# Shaping a nanobody against a glutamate-ammonia ligase adenylyltransferase domain

The starting design is a 113-residue nanobody that rests all three CDR loops and some framework against a largely helical surface. Its target is a glutamate-ammonia ligase adenylyltransferase repeated domain-containing protein from unclassified Nitrospirota. All structures and binding outcomes here are computed, and none has been tested experimentally.

Target sequence: MTRRAGPYAARRRDSAPLLLASGLSAESVAELLAPFGFEDIKRADDNIQAMAGEPRSRERLAKILDELLAAVARSADPDLALNYWERFLQAGVNRIQLFDYLIMAPRILHLLCAIFGNSPAMAQTLIRDPVLIYWLAEERVLTRRQSRLELEREVRAALANVAAVELKLEALRRFRRRAMLRLGVRDLLRLADVPETTAALSDLACNGGTARRCTGMGRGDWSRPASPSWQWGSSAAAS

Starting nanobody: QVQLQESGGGLVQPGGSLRLSCAASGTIFSTNSMGWYRQAPGKERELVASIFSNGYINYAESVEGRFTISRDNVKNTLYLQMNSLKPEDTAMYYCRDYYTDSWGQGTQVTVSS

The two are predicted to dock like this:
């Protein structure tokens, strides 16, 4: 990997031929991908081609491919990170619009690379609900700590107009995954500290299910809830 | 307590137009990042269009060029203008607020000759 790409500013790696040149040999592909540290070059190329899709999206991906691959290469497992990229783009994303957005907003490109390079759980949440990347891009989402009152309002709103118990449980699971994604991103970017993360996890447990006396409880009061089933209590299961 | 309420669905012929509205109330503001989703019978719910608080707009490939998302922040209402409708656009359409992850009850759109 050329994490030292700065010394090669005039020799910036140009990976665009992977997408724009016709008739590249396997040797040429391997040479273009060699700096990025993939263990399986053929699979990396297959993923890149699948990410590109049709010609218009391919042209756009080519504009950010160097930066994307360089960021992926900085992860602990570049092959896995690229697999998540491919899965994310196959999950119903409007590729042309996403790539145009990433071209204009390199910070969001790097956020995606950091997510896919550091956490399978966060990657899976984004793959389930790809539009969340745009929500995560909003400053008020990442820069503010959520209060208990805000979480209560969000839970109540998420369950509004959801009558059936099975649908309420699905809504709660979606809410929890989304909240954990936000916290994980804030932690990844070092925007949250341990006390905030601990408090937010406690608040999510209380708001994601029935919890005995969550109001007023301190962080060290976790031993009082009796069992996991209290999270699914009478409000979720009995209705 | 209904906080998102869709309206404007109906039966329309192929090639026709409809305008969907989503009235937001309570703690939900149309200045939030919001979106339209749809679900046809037997299929999973899918994204149609989103508008974000910073003004960015995203469309599913299948509707780009035909649908337009917009909002009126004075009326606290999100809109979806649907033109050149096709039978495959037939679905229940839902409004979503991304900030609270809230959903409306849905409005039915049926495109049939």
């Amino acid at each position: 990997m050329t994490r030292r790409a700065g010394p090669y500013a005039a020799r910036r790696r140009d990976s665009a031929p992977l997408l724009l040149a016709s008739g590249l040999s396997a040797e040429s592909v391997a040479e273009l991908l060699a700096p990025f540290g993939f263990e399986d070059i053929k699979r990396a190329d297959d993923n890149i081609q699948a990410m590109a899709g049709e010609p218009r999206s391919r042209e756009r991906l080519a504009k950010i491919l160097d930066e994307l691959l360089a960021a992926v290469a900085r992860s602990a497992d570049p092959d896995l990170a690229l697999n998540y990229w491919e899965r994310f783009l196959q999950a119903g994303v409007n590729r042309i619009q996403l790539f145009d957005y990433l071209i204009m907003a390199p910070r969001i490109l790097h956020l995606l690379c950091a997510i896919f390079g550091n956490s399978p759980a966060m990657a899976q949440t984004l793959i389930r609900d790809p539009v969340l990347i745009y929500w995560l891009a909003e400053e008020r989402v990442l820069t503010r700590r959520q209060s208990r009152l805000e979480l209560e309002r969000e839970v109540r709103a998420a369950l509004a107009n959801v009558a059936a118990v099975e649908l309420k449980l699905e809504a709660l699971r979606r809410f929890r995954r989304r909240a954990m994604l936000r916290l994980g991103v804030r932690d990844l970017l070092r925007l949250a500290d341990v006390p905030e993360t601990t408090a937010a996890l406690s608040d999510l447990a209380c708001n994601g299910g029935t919890a005995r006396r969550c109001t007023g409880m301190g962080r060290g009061d976790w031993s009082r809830p009796a069992s996991p089933s209290w999270q699914w209590g009478s409000s979720a299961a009995a209705s | 307590q209904v906080q998102l309420q869709e309206s404007g669905g109906g039966l329309v012929q192929p090639g026709g137009s409809l305008r969907l509205s989503c009235a937001a109330s309570g703690t939900i503001f149309s200045t939030n990042s919001m979106g339209w989703y749809r679900q046809a019978p037997g299929k999973e719910r899918e994204l149609v269009a989103s508008i974000f608080s910073n003004g960015y707009i995203n469309y599913a490939e299948s509707v780009e060029g035909r649908f337009t998302i917009s909002r009126d922040n004075v009326k606290n209402t999100l809109y979806l203008q649907m033109n050149s409708l096709k039978p495959e656009d037939t679905a229940m359409y839902y409004c979503r607020d991304y900030y609270t992850d809230s959903w409306g009850q849905g409005t039915q759109v049926t495109v049939s000759s």

Numbering runs sequentially along each chain, with no antibody scheme. The binder's CDR2 covers target Y101, V131 and Y134, CDR1 hydrogen-bonds to target E138 and R140, and CDR3 reaches target D129 and R178. Every change is to the binder, and each variant is built from the running best and compared with it.

## Y59->F and Y98->L

Binder Y59 in CDR2 hydrogen-bonds through its backbone to target N94 and Q97. Y98 in CDR3 does likewise to target R178 and leans on V131. True or false: this variant is predicted to bind less tightly than the start?

True, so the start remains the running best. These contacts survive, and hydrogen bonds appear elsewhere to target Q97, D129 and R140, so the contacts do not explain the decline.

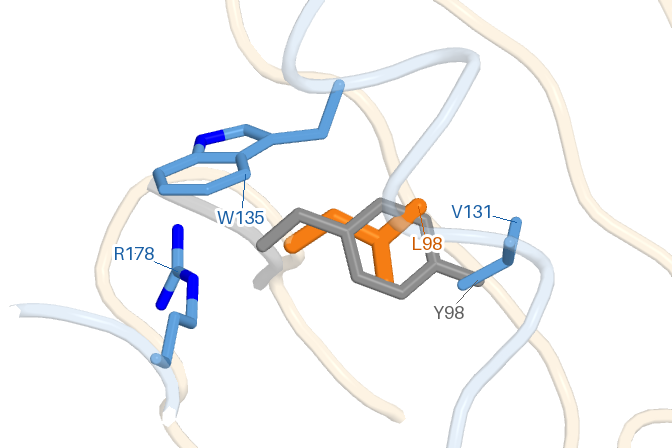
Y98->L beside target V131, W135 and R178, with the old side chain gray, the new one orange and target residues blue. Here and below, any dashes link polar atoms that lie close in one sampled model; a bond that most other predictions lack is treated as absent in the text.

## S33->I and R96->G

Binder S33 in CDR1 hydrogen-bonds to target E138, and R96 in CDR3 forms a salt bridge with target D129. Is this variant better, worse or tied?

Far worse in the prediction, with no reliable placement on the target. Both acidic residues lose a polar partner, which may explain it.

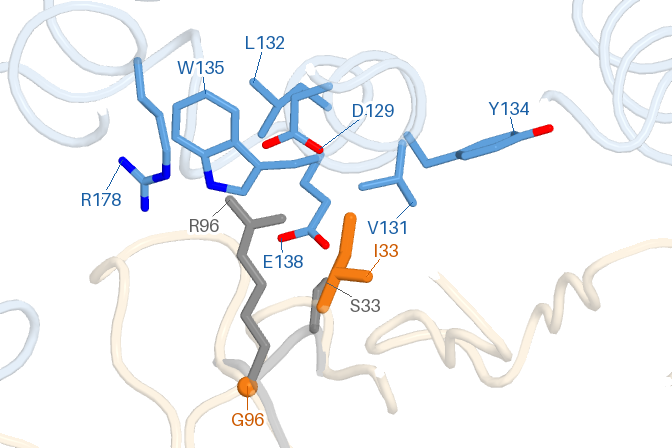
S33->I and R96->G laid onto the earlier design's pose, near target D129, E138 and R178.

## I57->W and Y99->L

Binder I57 in CDR2 grazes target Q97. Y99 in CDR3 lies against target R140 and hydrogen-bonds to R144 and, through its backbone, R178. Keep or toss?

Toss; predicted binding worsens sharply, and no dependable pose emerges. Tryptophan's bulk or leucine's lack of polarity among arginines could be responsible.

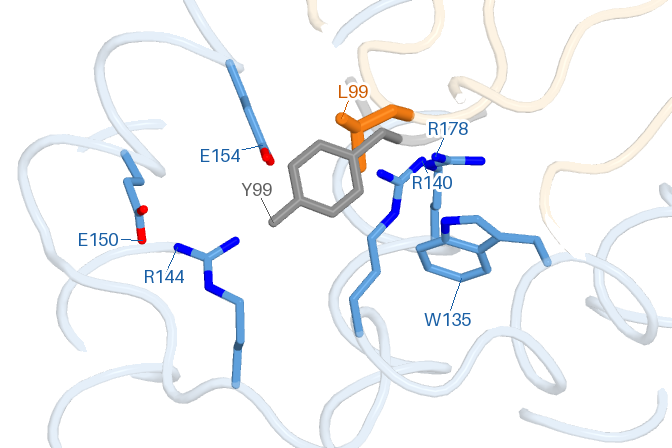
Y99->L near target R140, R144 and R178.

## F52->P and Y99->V

Binder F52 in CDR2 presses against target V131 and Y134, while Y99 meets target R140, R144 and R178. Might these changes make a weaker binder?

Yes, it is predicted to be much weaker, and its position is uncertain. Proline removes an aromatic ring and may distort CDR2, though valine could also contribute.

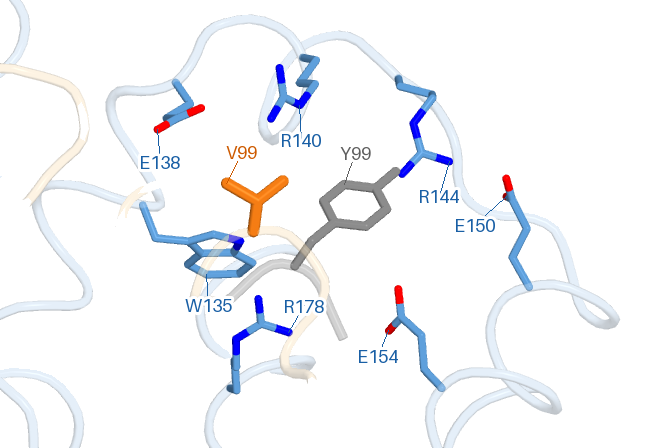
Y99->V near target R140, R144 and R178.

## S33->Y and N58->I

Binder S33 hydrogen-bonds to target E138, and N58 in CDR2 touches target Y134. Briefly, what happens to binding?

It is predicted to suffer badly. I58 still touches target Y134, while Y33 gives up the hydrogen bond and rests on target W135. That exchange may be costly, but neither change is tested alone.

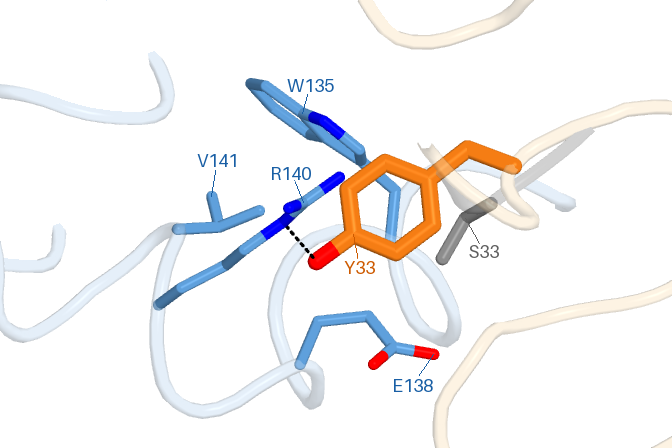
S33->Y beside target W135, E138 and R140.

## S33->Y and Y98->E

Binder S33 pairs with target E138, and Y98 contacts target V131 and R178. True or false: this variant is expected to bind less tightly than the running best?

True, by a wide margin, and it finds no convincing pose. Tyrosine may crowd the serine's site, while glutamate brings a charge to a nonpolar contact.

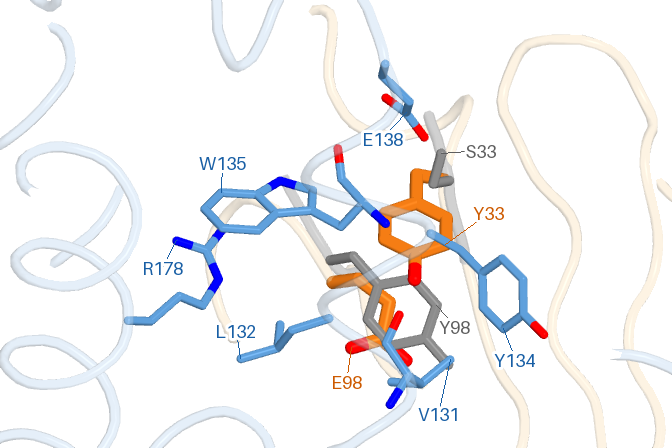
S33->Y and Y98->E laid onto the earlier design's pose, near target V131, W135, E138 and R178.

## F52->S and S53->I

In CDR2, binder F52 covers target V131 and Y134, and S53 hydrogen-bonds to target E138. Which tag fits: better, worse or tie?

Worse, with a large predicted loss and no trustworthy pose. The changes probably mismatch both sites, since serine covers little hydrophobic surface and isoleucine's side chain cannot hydrogen-bond.

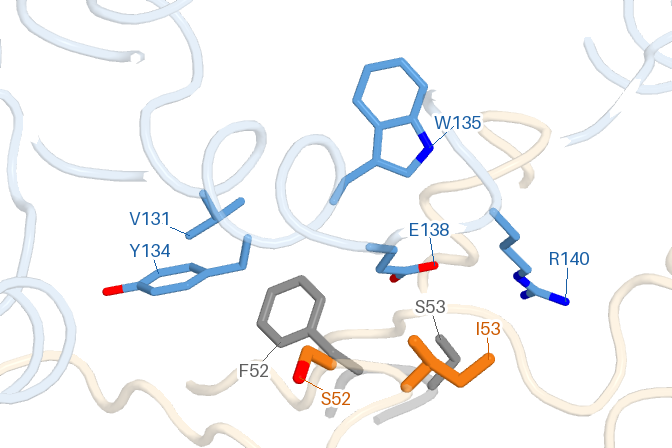
F52->S and S53->I near target V131, Y134 and E138.

## F52->V and Y56->W

Binder F52 meets target V131 and Y134. Y56, also in CDR2, sits against target Y101 and Y134 and hydrogen-bonds to the Q97 backbone. Binding-wise, keep or toss?

Toss; modelled binding falls steeply. V52 retains target Y134 but loses V131. W56 trades target Q97 and Y134 for D100 and M104, keeping Y101. Contacts also shift elsewhere, but thinner coverage of target V131 and Y134 is a plausible cause.

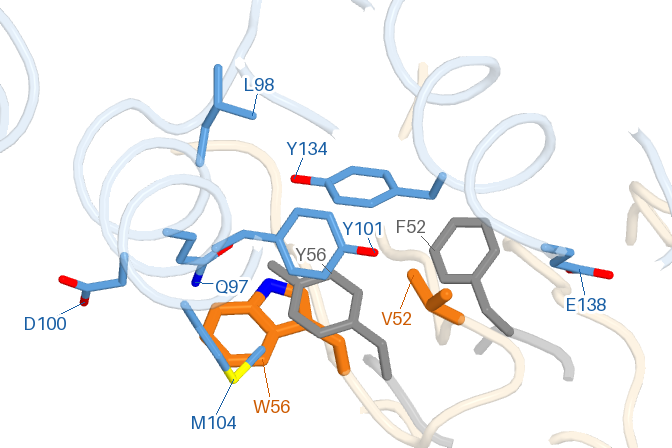
Y56->W and F52->V among target Q97, D100, Y101, M104 and Y134.

## Y56->L and N58->L

Binder Y56 touches target Y101 and Y134 and bonds to the Q97 backbone, while N58 adjoins target Y134. Would you expect these changes to weaken binding?

Predicted binding is stronger, in fact, and this variant becomes the running best. L56 keeps both target tyrosines without the hydrogen bond, and L58 contacts target Q97 as well as Y134, although binder L47 loses target V131. The leucines probably suit this aromatic surface, but their separate contributions are unknown.

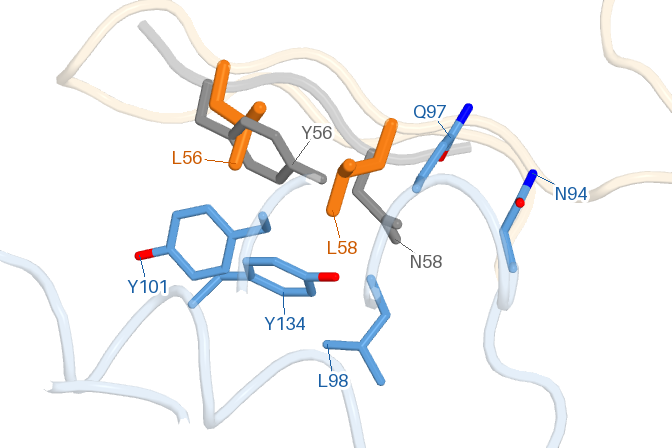
Y56->L and N58->L beside target Q97, Y101 and Y134.

## N32->D and Y99->R

In the running best, N32 in CDR1 hydrogen-bonds to target R140. Binder Y99 rests on that same arginine and bonds through its backbone to target R178. In short, what becomes of binding?

It is predicted to improve, and both changes join the leucines in the running best. D32 has no steady target contact, and R99 keeps only the backbone bond. Binder F52 and Y98 gain packing with target W135, and S53 adds a backbone bond to target E138, while backbone bonds to target W135 and N161 disappear. The benefit may therefore be indirect, from neighbours settling differently.

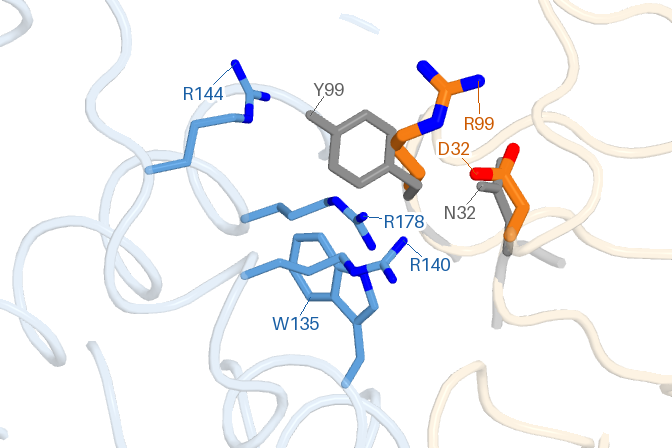
Y99->R and N32->D near target W135, R140, R144 and R178.

## T31->N and Y98->S

Binder T31 in CDR1 now hydrogen-bonds to target R140, and Y98 spans target V131 and W135, with its backbone bonded to R178. True or false: predicted binding is looser than in the running best?

True, much looser. N31 only brushes target R140, and S98 keeps target W135 and R178 but misses V131. Binder S53 also loses its backbone bond to target E138. Together these losses probably outweigh a regained bond to target N161.

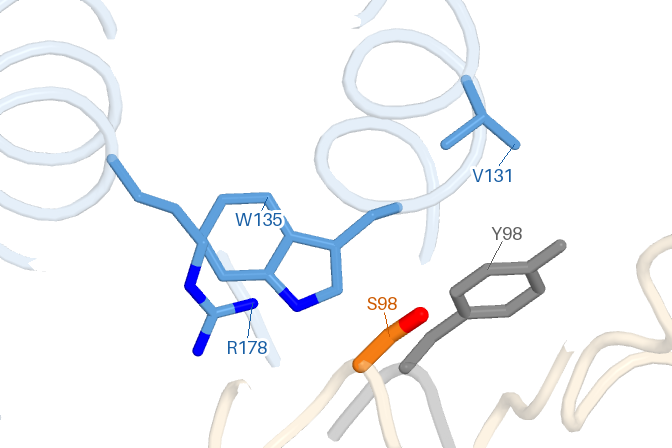
Y98->S beside target V131, W135 and R178.

## R96->Y and Y98->H

Binder R96 forms a salt bridge with target D129 but lies near the like-charged R178. Binder Y98 covers target V131 and W135. Better, worse or tie?

Worse, by prediction. Y96 hydrogen-bonds to target R174, H98 retains only the backbone bond to target R178, and binder L58 leaves target Q97. Relieving the repulsion apparently cannot repay the lost bridge and packing.

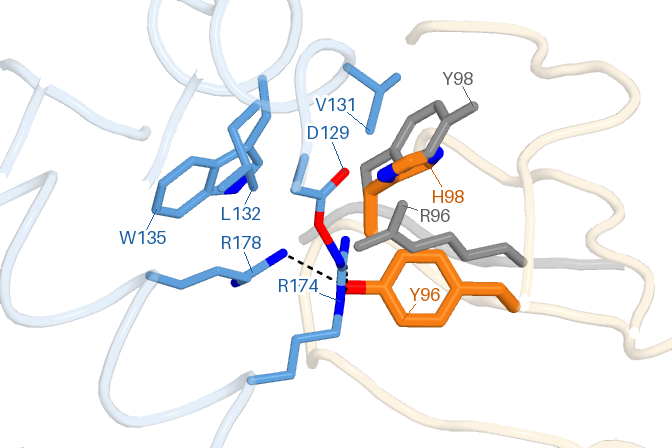
Y98->H and R96->Y among target D129, V131, W135, R174 and R178.

## F52->I and L58->S

Binder F52 now touches target V131, Y134, W135 and E138, and L58 meets target Q97 and Y134. Keep this pair or toss it?

Toss it; computed binding is far poorer, and the pose is unresolved. Shrinking both side chains likely strips hydrophobic cover from around target Y134.

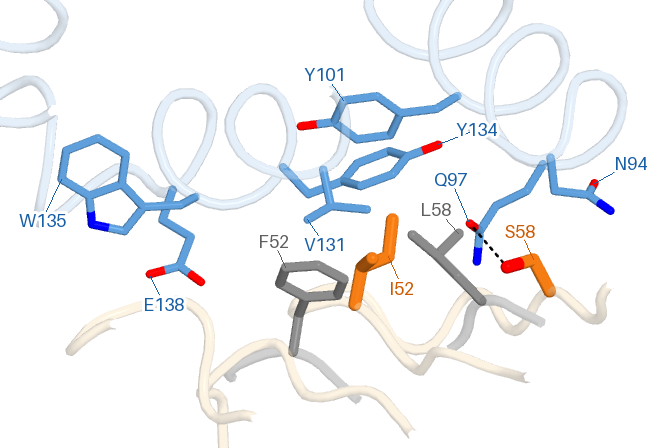
F52->I and L58->S near target Q97, V131, Y134 and W135.

## S50->M and R99->Q

Binder S50 in CDR2 scarcely reaches target V131, and R99 bonds through its backbone to target R178. Could these changes weaken the binder?

Yes, the predicted weakening is severe, with no settled placement. Methionine may crowd the interface. Glutamine could make the same backbone bond, though losing the charge might matter.

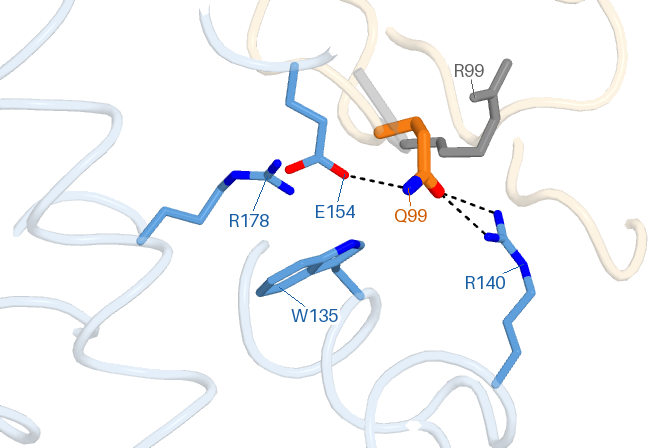
R99->Q near target W135, R140, E154 and R178.

## F52->P and Y98->V

Binder F52 and Y98 both lie against target V131 and W135, with F52 also reaching target Y134 and E138. Briefly, the effect on binding?

A large predicted loss, leaving no credible pose. Removing both rings probably hollows out their shared contact, and proline may also bend CDR2.

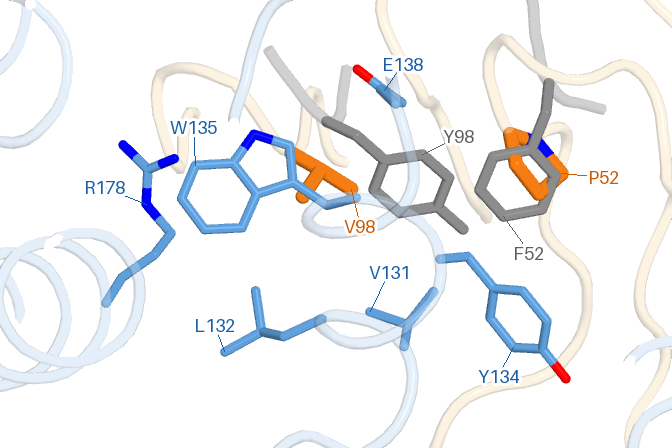
Y98->V and F52->P near target V131, Y134, W135 and E138.

## Y59->E and Y98->F

Binder Y59 bonds through its backbone to target N94 and Q97, and Y98 contacts target V131, W135 and R178. True or false: this variant is predicted to hold less tightly than the running best?

True, far less tightly. Both positions keep their contacts, while binder E64 loses a hydrogen bond to target Q97 and binder W103 gains one to target N161. These shifts hardly explain so large a drop; the added charge or missing hydroxyl may contribute.

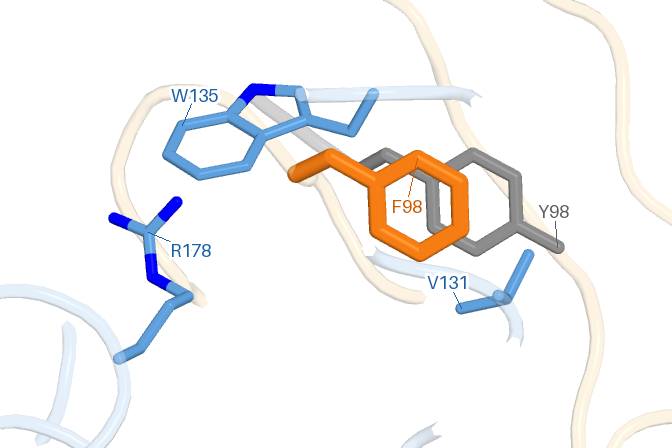
Y98->F beside target V131, W135 and R178.

## What this target wants from a binder

The overall best design carries Y56->L, N58->L, N32->D and Y99->R. It is predicted to bind far better than the start, with a confidently modelled interface.

Final nanobody: QVQLQESGGGLVQPGGSLRLSCAASGTIFSTDSMGWYRQAPGKERELVASIFSNGLILYAESVEGRFTISRDNVKNTLYLQMNSLKPEDTAMYYCRDYRTDSWGQGTQVTVSS

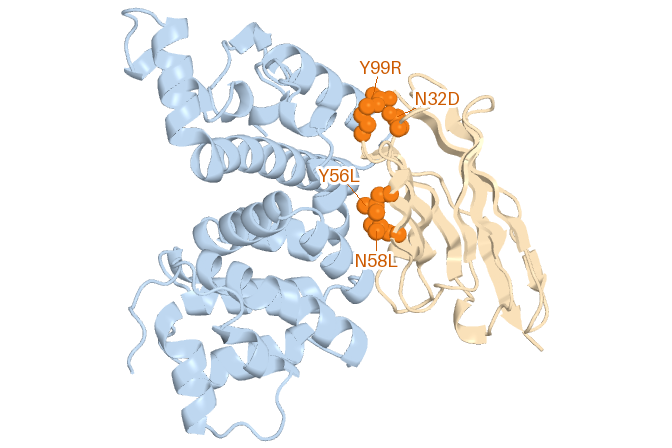
The whole final complex, with the target pale blue, the binder pale orange and side chains that differ from the start as orange spheres.

The predictions favor hydrophobic cover over target Y101, V131, Y134 and W135, supplied by phenylalanine at binder position 52, tyrosine at 98 and leucines at 56 and 58.

Around that patch they favor matched polar partners: small hydroxyl side chains at binder 33 and 53 for target E138, threonine at 31 for target R140, and salt bridges from binder R96 and D101 to target D129 and R174, respectively. Binder E64 hydrogen-bonds to target N94 and Q97, and binder positions 59, 98 and 99 add backbone bonds. Binder D32 and R99 are favored as a pair, despite making no steady side-chain contact.

The predictions discourage replacing binder F52 or Y98, enlarging the serines at 33, 50 and 53, or giving up the R96 salt bridge. Because every variant carries two changes, each of these single-position preferences remains an inference.